# Fitting a minibinder to the helices and loop of a GGDEF domain

A proline sat just past the end of a helix on the target, a GGDEF domain-containing protein from Paenibacillus. Around it lay greasy helical side chains, edged by a histidine, a lysine and a pair of arginines. A 65-residue minibinder was modelled against this surface.

Target sequence: MTGLSNRRELERCLESWDALGEPYAVILLDIDHFKAINDTYGHQTGDQILKLVAAVMVHCAPADAVCSRFGGEEFVILLRERSLDTAYRMAERIRRAILVSPTPYSGTLTVSIGVSLYPEHGGNREDVFQAADMALYRAKGEGRNRTVAAGLSA

Starting binder: QREYLSPEDITEVEDKGDYVVLRDKEGRIYASPREFLKEGRPPLFIMFDPKTGEVTVYFIDLKLR

In silico complex, binder last:
């Protein structure tokens, strides 16, 4: 439906990259106010928004990135990248494209994004994803429609 | 899913500053951040069709042939 990698492809990539010690970025994206959009405009509108977000992610991300649905309204991008700044700019590219997108309803669609980097923000997969999730949580708490990178830890 | 839109089909161009909006003769709406237009590759546009509710992403070649 969304044109994204499935969960198994995501896990296969992570196993491969973890085994080789390859650095990678985790970009977690959540659709702002998605429940409210579904409640107001219906399930079909919500499905179109999920397709929109998936399409933008796939088109903005590098060909070797893995884009997957991570939850009901949450998406993940994995990409080989050593630079937090580069990963942050990729996340911002996606956020801005979504922000200006025409939508099937009378509102502005926004997303909040958290970014982390293996191994800088965690020595294992669980810690790196937790760091991205905490950054995403901060993006929502700081006003939504923004990208937050996992910060100050080394 | 790469689709190209011919310039002849575009009836309106609206510059919103940070982004550009195009409309075609069927009433479909296309938008792209202005920064994507400067990237040296066919700009990516997000399309909405108000008749069907369809949302699709296009690469648009705006250069004349």
């Amino acid at each position: 439906m969304t044109g994204l990698s499935n969960r198994r492809e995501l896990e296969r990539c992570l196993e491969s990259w973890d085994a080789l010690g390859e650095p990678y970025a985790v970009i977690l994206l959540d659709i702002d106010h998605f429940k409210a959009i579904n409640d107001t405009y219906g399930h079909q509108t919500g499905d179109q928004i999920l397709k929109l977000v998936a399409a933008v992610m796939v088109h903005c991300a590098p060909a070797d990135a893995v884009c997957s649905r991570f939850g009901g309204e949450e998406f993940v991008i994995l990409l080989r990248e050593r630079s937090l700044d580069t990963a942050y700019r990729m996340a911002e590219r996606i956020r801005r494209a979504i922000l200006v997108s025409p939508t099937p309803y009378s509102g502005t669609l926004t997303v909040s994004i958290g970014v982390s980097l293996y191994p800088e923000h965690g020595g294992n997969r669980e810690d790196v994803f937790q760091a991205a999730d905490m950054a995403l949580y901060r993006a929502k708490g700081e006003g939504r429609n923004r990208t937050v990178a996992a910060g100050l830890s080394a | 899913q790469r689709e190209y839109l011919s310039p002849e089909d575009i009836t309106e161009v609206e510059d919103k500053g940070d982004y550009v909006v195009l409309r075609d003769k069927e009433g479909r709406i296309y938008a792209s951040p202005r920064e994507f237009l400067k990237e040296g590759r066919p700009p990516l546009f997000i399309m909405f069709d108000p008749k069907t509710g369809e949302v699709t992403v296009y690469f648009i070649d705006l250069k004349l042939r």

All structures here were predictions, and every effect on binding was computed from them rather than measured.

At the start, the binder's I29, A31, I46 and F48 gathered around that proline, the target's P102. The binder's helix laid F36 against the target's C60, R93 and A97, while its E35 and E39 formed salt bridges with the target's R96 and R93. Each candidate below made one or more swaps in the current lead, the best binder up to that point.

## The binder's helix and sixth strand

I'd call Q1W, F36L and E39D together a loser for predicted binding. The candidate had no reliable pose, so its new contacts were unknown. The binder's Q1 had only grazed the target's H59, but F36 had covered a patch beside the target's R93, and E39 had paired with that arginine. Leucine offers less surface and aspartate less reach, which may have loosened the helix, though the swaps could not be judged separately.

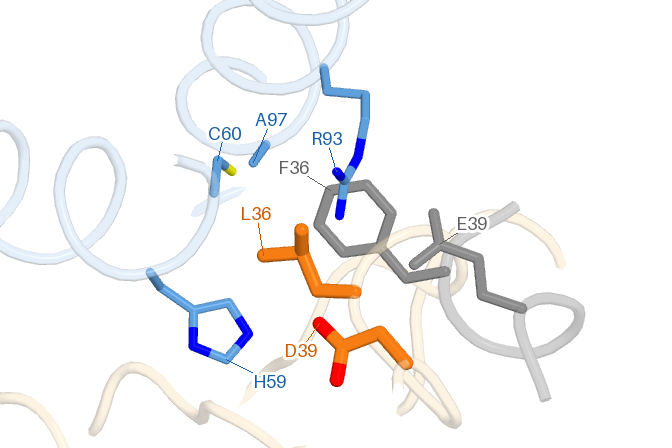
F36L and E39D near the target's H59, C60, R93 and A97, with old side chains in gray, new ones in orange and target residues in blue. These views use one predicted model apiece and draw its polar contacts as dashes; the text counts only contacts that most of the models share.

Introduced into the current lead, V55M produced a large gain in predicted binding. On the binder's sixth strand, valine had rested against the target's L52. Methionine kept that contact, extended to the target's Q48 and T103, and hydrogen-bonded to Q48 through its backbone, as the binder's G53 had done before. The binder's V57 also met the target's V56, while its L44 left the target's H59. A long, flexible side chain probably fitted the space between helix and loop better than a short, branched one. This became the current lead.

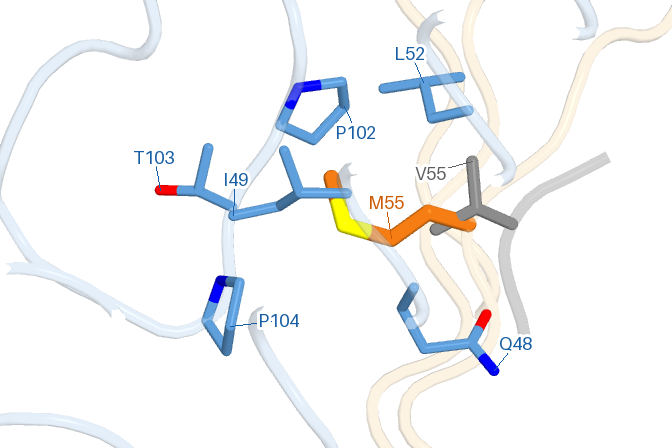
V55M among the target's Q48, I49, L52 and the P102 to P104 loop.

## The strands facing the proline loop

The Y19M, G53Y and T56F variant showed far poorer predicted binding, and no dependable pose emerged. The binder's Y19 had leaned on the target's V100, while G53 and T56 had merely skirted the helix bearing the target's Q48, L52 and A55. New aromatic rings may have crowded that edge, or the binder may have needed glycine's backbone freedom, but neither idea was tested alone.

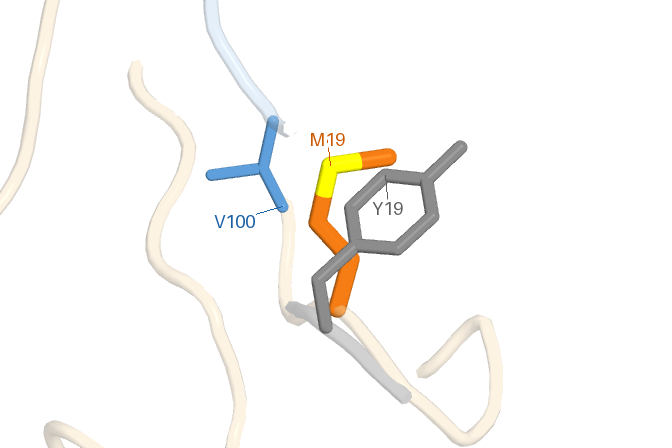
Y19M beside the target's V100, with the variant laid onto the earlier design's pose.

In the Y30L variant, predicted recognition of the target was far poorer, again without a trustworthy pose. The binder's Y30 had hardly reached the target's P102, so lost contacts did not explain the drop. Because it lay between I29 and A31 on the fourth strand, its ring perhaps supported the fold that presented those neighbors.

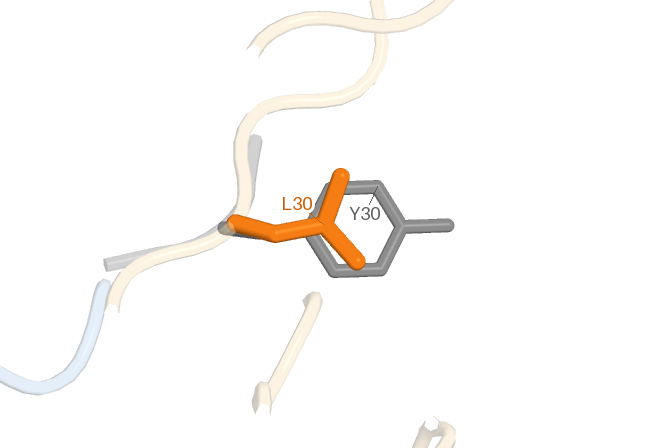
Y30L on the binder, with no target residue close enough to be drawn.

I'd call F48Y neutral for predicted binding. On the binder's fifth strand, tyrosine covered the target's P102, T103 and P104 just as phenylalanine had, although some contacts shifted elsewhere. Flat aromatic faces stack well on proline rings, and the added hydroxyl seemed to contribute little. The current lead kept F48.

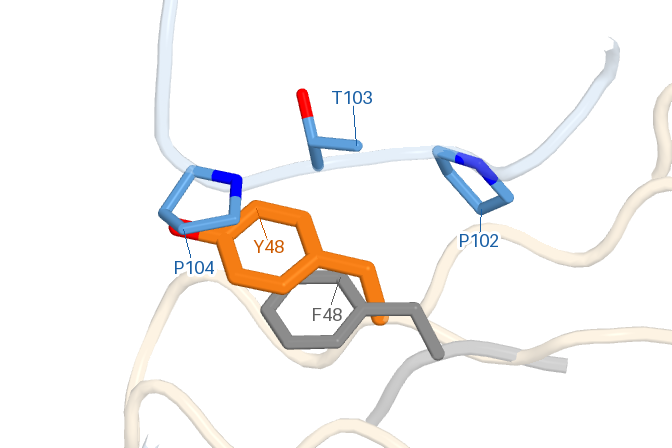
F48Y against the target's P102, T103 and P104.

## The rim and the N-terminus

Introduced together, R2K, Y19K and R41G produced no net change in predicted binding and were not kept. Lysine at binder position 2 lay against the target's H59, as arginine had. K19 still touched the target's V100, presumably using its hydrocarbon stem in place of the ring. R41G removed a positive charge from beside the target's R93 and left no steady contact, but any relief from repulsion did not show in the combined result.

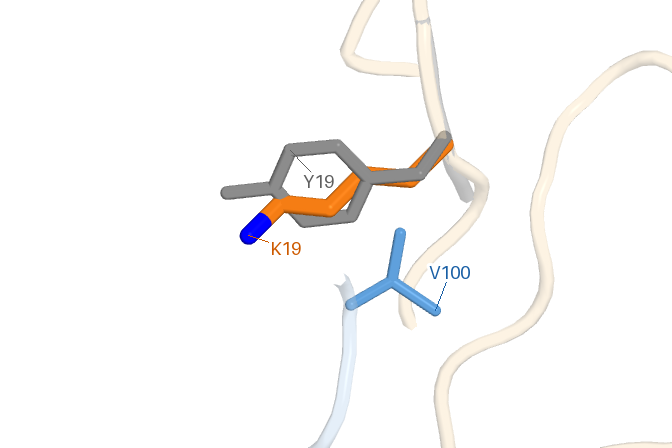
Y19K beside the target's V100.

The E3K variant showed better predicted binding and became the current lead. Neither glutamate nor lysine at this first-strand position held a lasting contact with the target, so the contacts offered no explanation. Reversing the charge might have acted at long range or within the binder.

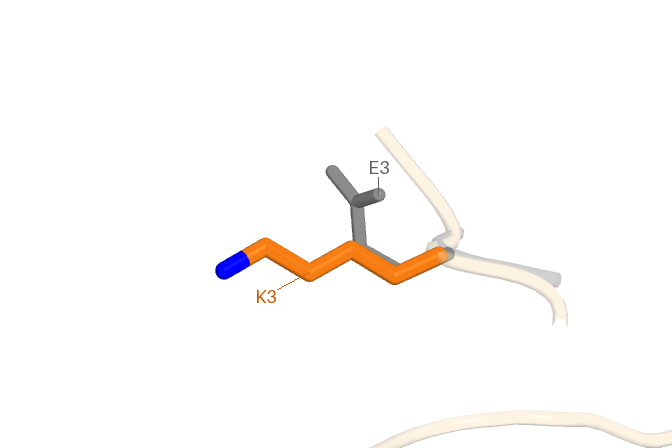
E3K on the binder, with no target residue near enough to appear.

In the R2I variant, modelled recognition of the target was poorer. The binder's arginine had only brushed the target's H59, and isoleucine made no steady contact, while the binder's L44 returned to that histidine. Such small changes hardly accounted for the loss. Since lysine had been tolerated, this loop position may prefer a long, charged side chain to a branched, greasy one.

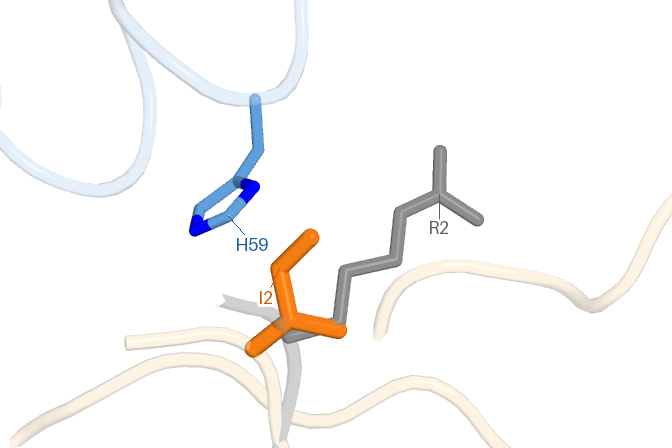
R2I near the target's H59.

## The lysine and arginines flanking the site

I'd call Y19K, I46A and T56D together a winner for predicted binding. The binder's K19 preserved the contact with the target's V100. At binder position 46, isoleucine had touched the target's L52, A97, S101 and P102, whereas alanine retained only S101. On the sixth strand, T56 had scarcely met the target's L52, but D56 lay against the target's K51 and formed a salt bridge with it.

The binder's E54 also paired with that lysine, and its M55 reached the target's I49. The acidic pair was an appealing explanation, and the smaller alanine may have let the sheet settle, but no swap was isolated. All three were carried forward.

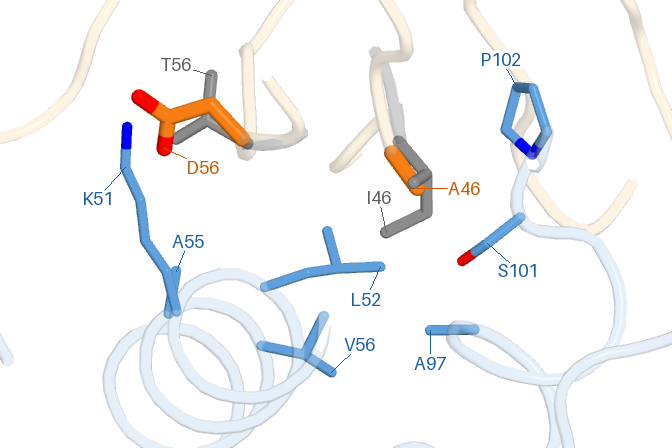
I46A and T56D, with the target's K51, L52, A97, S101 and P102 among the residues shown.

Introduced into this new lead, Q1N, K19R and E35D produced no net change in predicted binding. The binder's residue 1 still only skimmed the target's H59, R19 took over against the target's V100, and D35 maintained the salt bridge with the target's R96. These conservative swaps preserved the chemistry, and the shorter acid apparently had enough reach. None was kept.

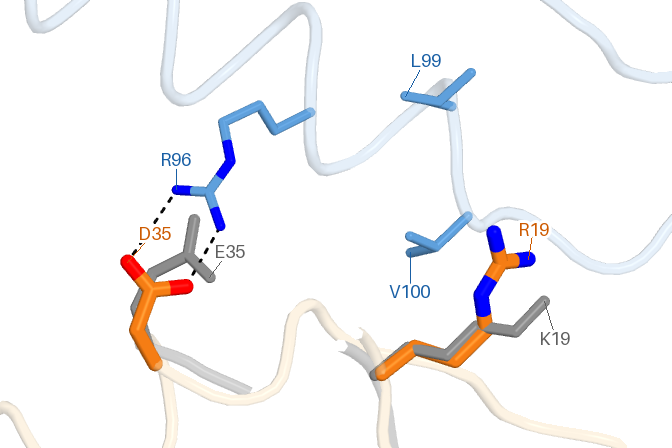
K19R and E35D beside the target's R96, L99 and V100.

The S32R, F36L and E39Y variant showed poorer predicted binding. Binder position 32 remained at the fringe of the target's V100. L36 lost phenylalanine's hold on the target's R93 and A97, and Y39 rested against R93 without the charge for a salt bridge. New contacts from the binder's L37 to the target's R93 and from its L44 to the target's H59 evidently did not compensate. Both candidates containing F36L had also altered E39, so the blame could not be divided.

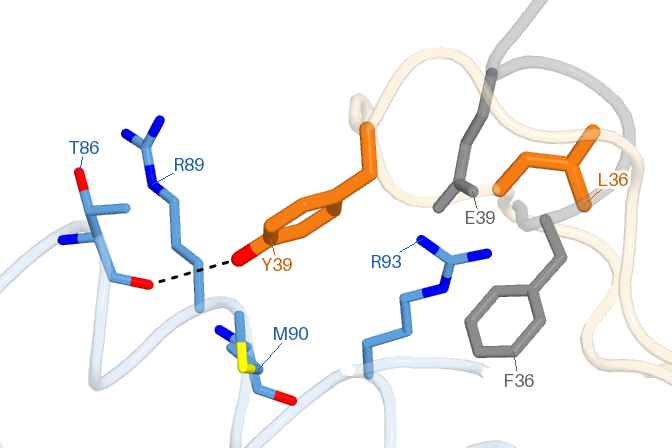
E39Y and F36L near the target's T86, R89, M90 and R93, with the old binder laid onto the new pose.

In the E39W, R41K and A46L variant, computed recognition of the target was poorer. The binder's W39 traded the salt bridge for packing against the target's H59, C60 and R93. K41 hydrogen-bonded to the backbone of the target's H59, where R41 had sat near R93, and L46 added the target's L52 and V56 to alanine's contact with S101.

Meanwhile, the binder's A31, P33 and F36 lost touch with the target's P102, R96 and R93, respectively. The added bulk may have pushed the binder out of register, and the missing charge pair may have mattered too.

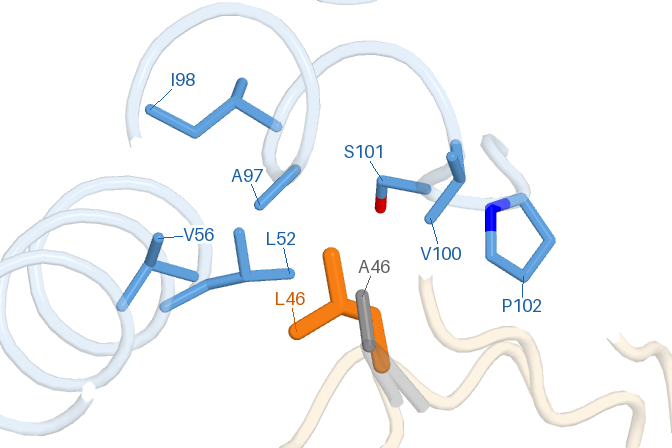
A46L among the target's L52, V56, A97, S101 and P102.

## The ridge between helix and loop

I'd call L44G, F48V and E54T together a heavy loser for predicted binding. The binder's L44 had lightly touched the target's V56, H59, C60 and A97, while glycine only grazed H59. V48 still met the target's P102 to P104 loop, though with a smaller side chain, and T54 gave up the salt bridge to the target's K51. Glycine also tends to destabilize strands, so a weaker fold, thinner packing and lost charge were all plausible causes.

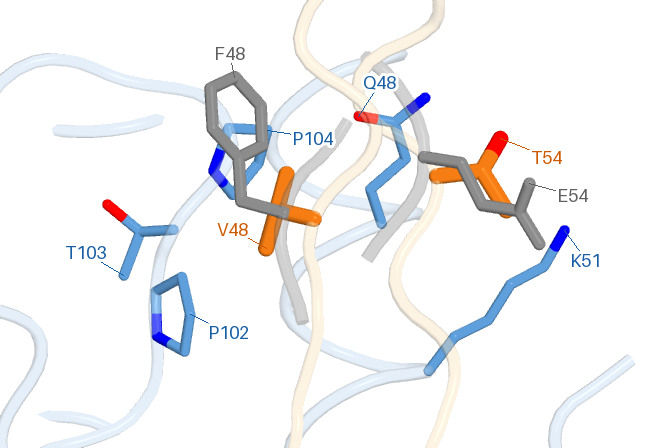
F48V and E54T near the target's Q48, K51 and P102 to P104.

Introduced into the current lead, which had changed since this swap was first tried, F48Y produced no net change in predicted binding. Either ring lay across the target's P102, T103 and P104, again suggesting that the aromatic face did the work. Phenylalanine stayed.

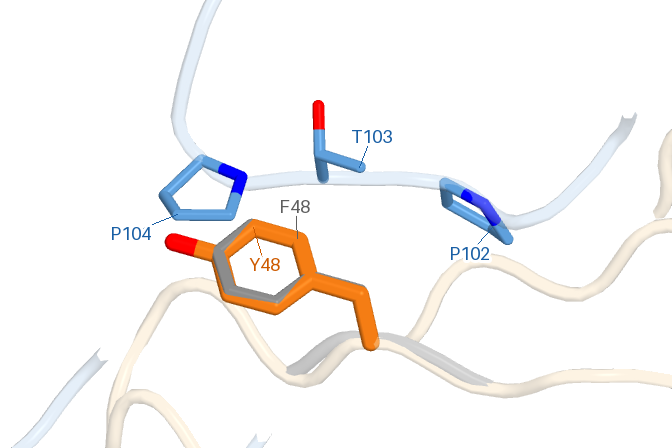
F48Y over the target's P102, T103 and P104.

The A31V, E54S and M55F variant showed far poorer predicted binding. The binder's V31 kept the target's P102 but lost V100, and S54 abandoned the salt bridge to the target's K51. F55 still touched the target's Q48, L52 and T103 and reached P102 and P104, yet it lost I49 and the backbone hydrogen bond to Q48. The binder's I29 came away from the target's P102, and the helix contacts shifted. A rigid ring may have fitted less well than methionine, though the other swaps could also have been responsible.

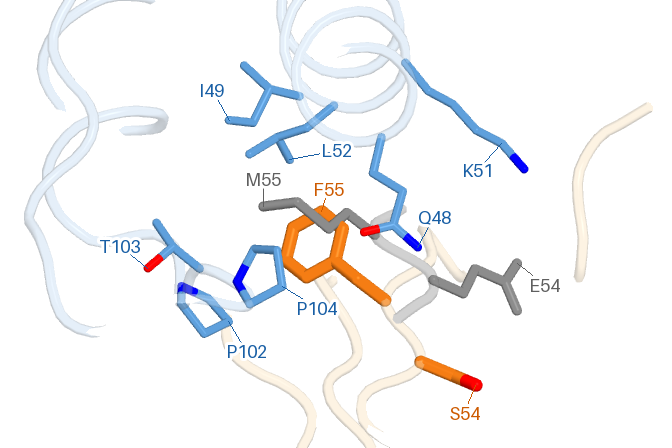
M55F and E54S beside the target's Q48, I49, K51, L52 and P102 to P104.

In the R2K variant, predicted recognition of the target was intact. The binder's lysine rested on the target's H59, which arginine had only brushed, but brought no clear benefit. That fitted a position content with either long, positive side chain, and R2 stayed.

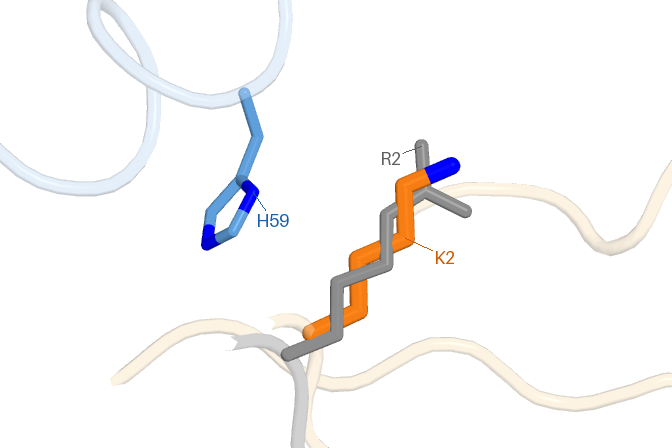
R2K next to the target's H59.

## What this target wants

The best design carried E3K, Y19K, I46A, V55M and T56D. It had a confidently modelled interface and far better predicted binding than the start.

Final binder: QRKYLSPEDITEVEDKGDKVVLRDKEGRIYASPREFLKEGRPPLFAMFDPKTGEMDVYFIDLKLR

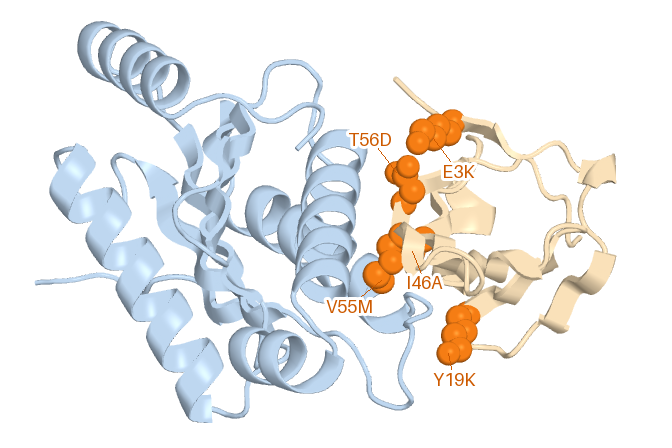
The whole final complex, with the target in pale blue, the binder in pale orange and side chains that differ from the start as orange spheres.

The predictions favored a flexible, nonpolar methionine at binder position 55, spanning the target's Q48, I49, L52 and T103. This was the clearest gain from a single swap. Beside it, they favored acids at binder positions 54 and 56 facing the target's K51, with a small residue at 46, though that evidence came from combined swaps.

The target's proline loop suited phenylalanine or tyrosine at binder position 48, supported by I29 and A31, while the target's V100 accepted tyrosine, lysine or arginine at binder position 19. The binder's V57 and F59 stayed against the target's H59. On the binder's helix, the favored arrangement was F36 over the target's R93 and A97, E39 paired with R93, and either acid at 35 for the target's R96. Away from the main contacts, the models preferred the binder's Y30 and positive residues at positions 2 and 3.

The predictions argued against leucine at binder position 30 and isoleucine at 2. With less certainty about the individual causes, they also disfavored combinations that replaced E39 or E54, shrank F36, L44 or F48, or added aromatic bulk along positions 53 to 56.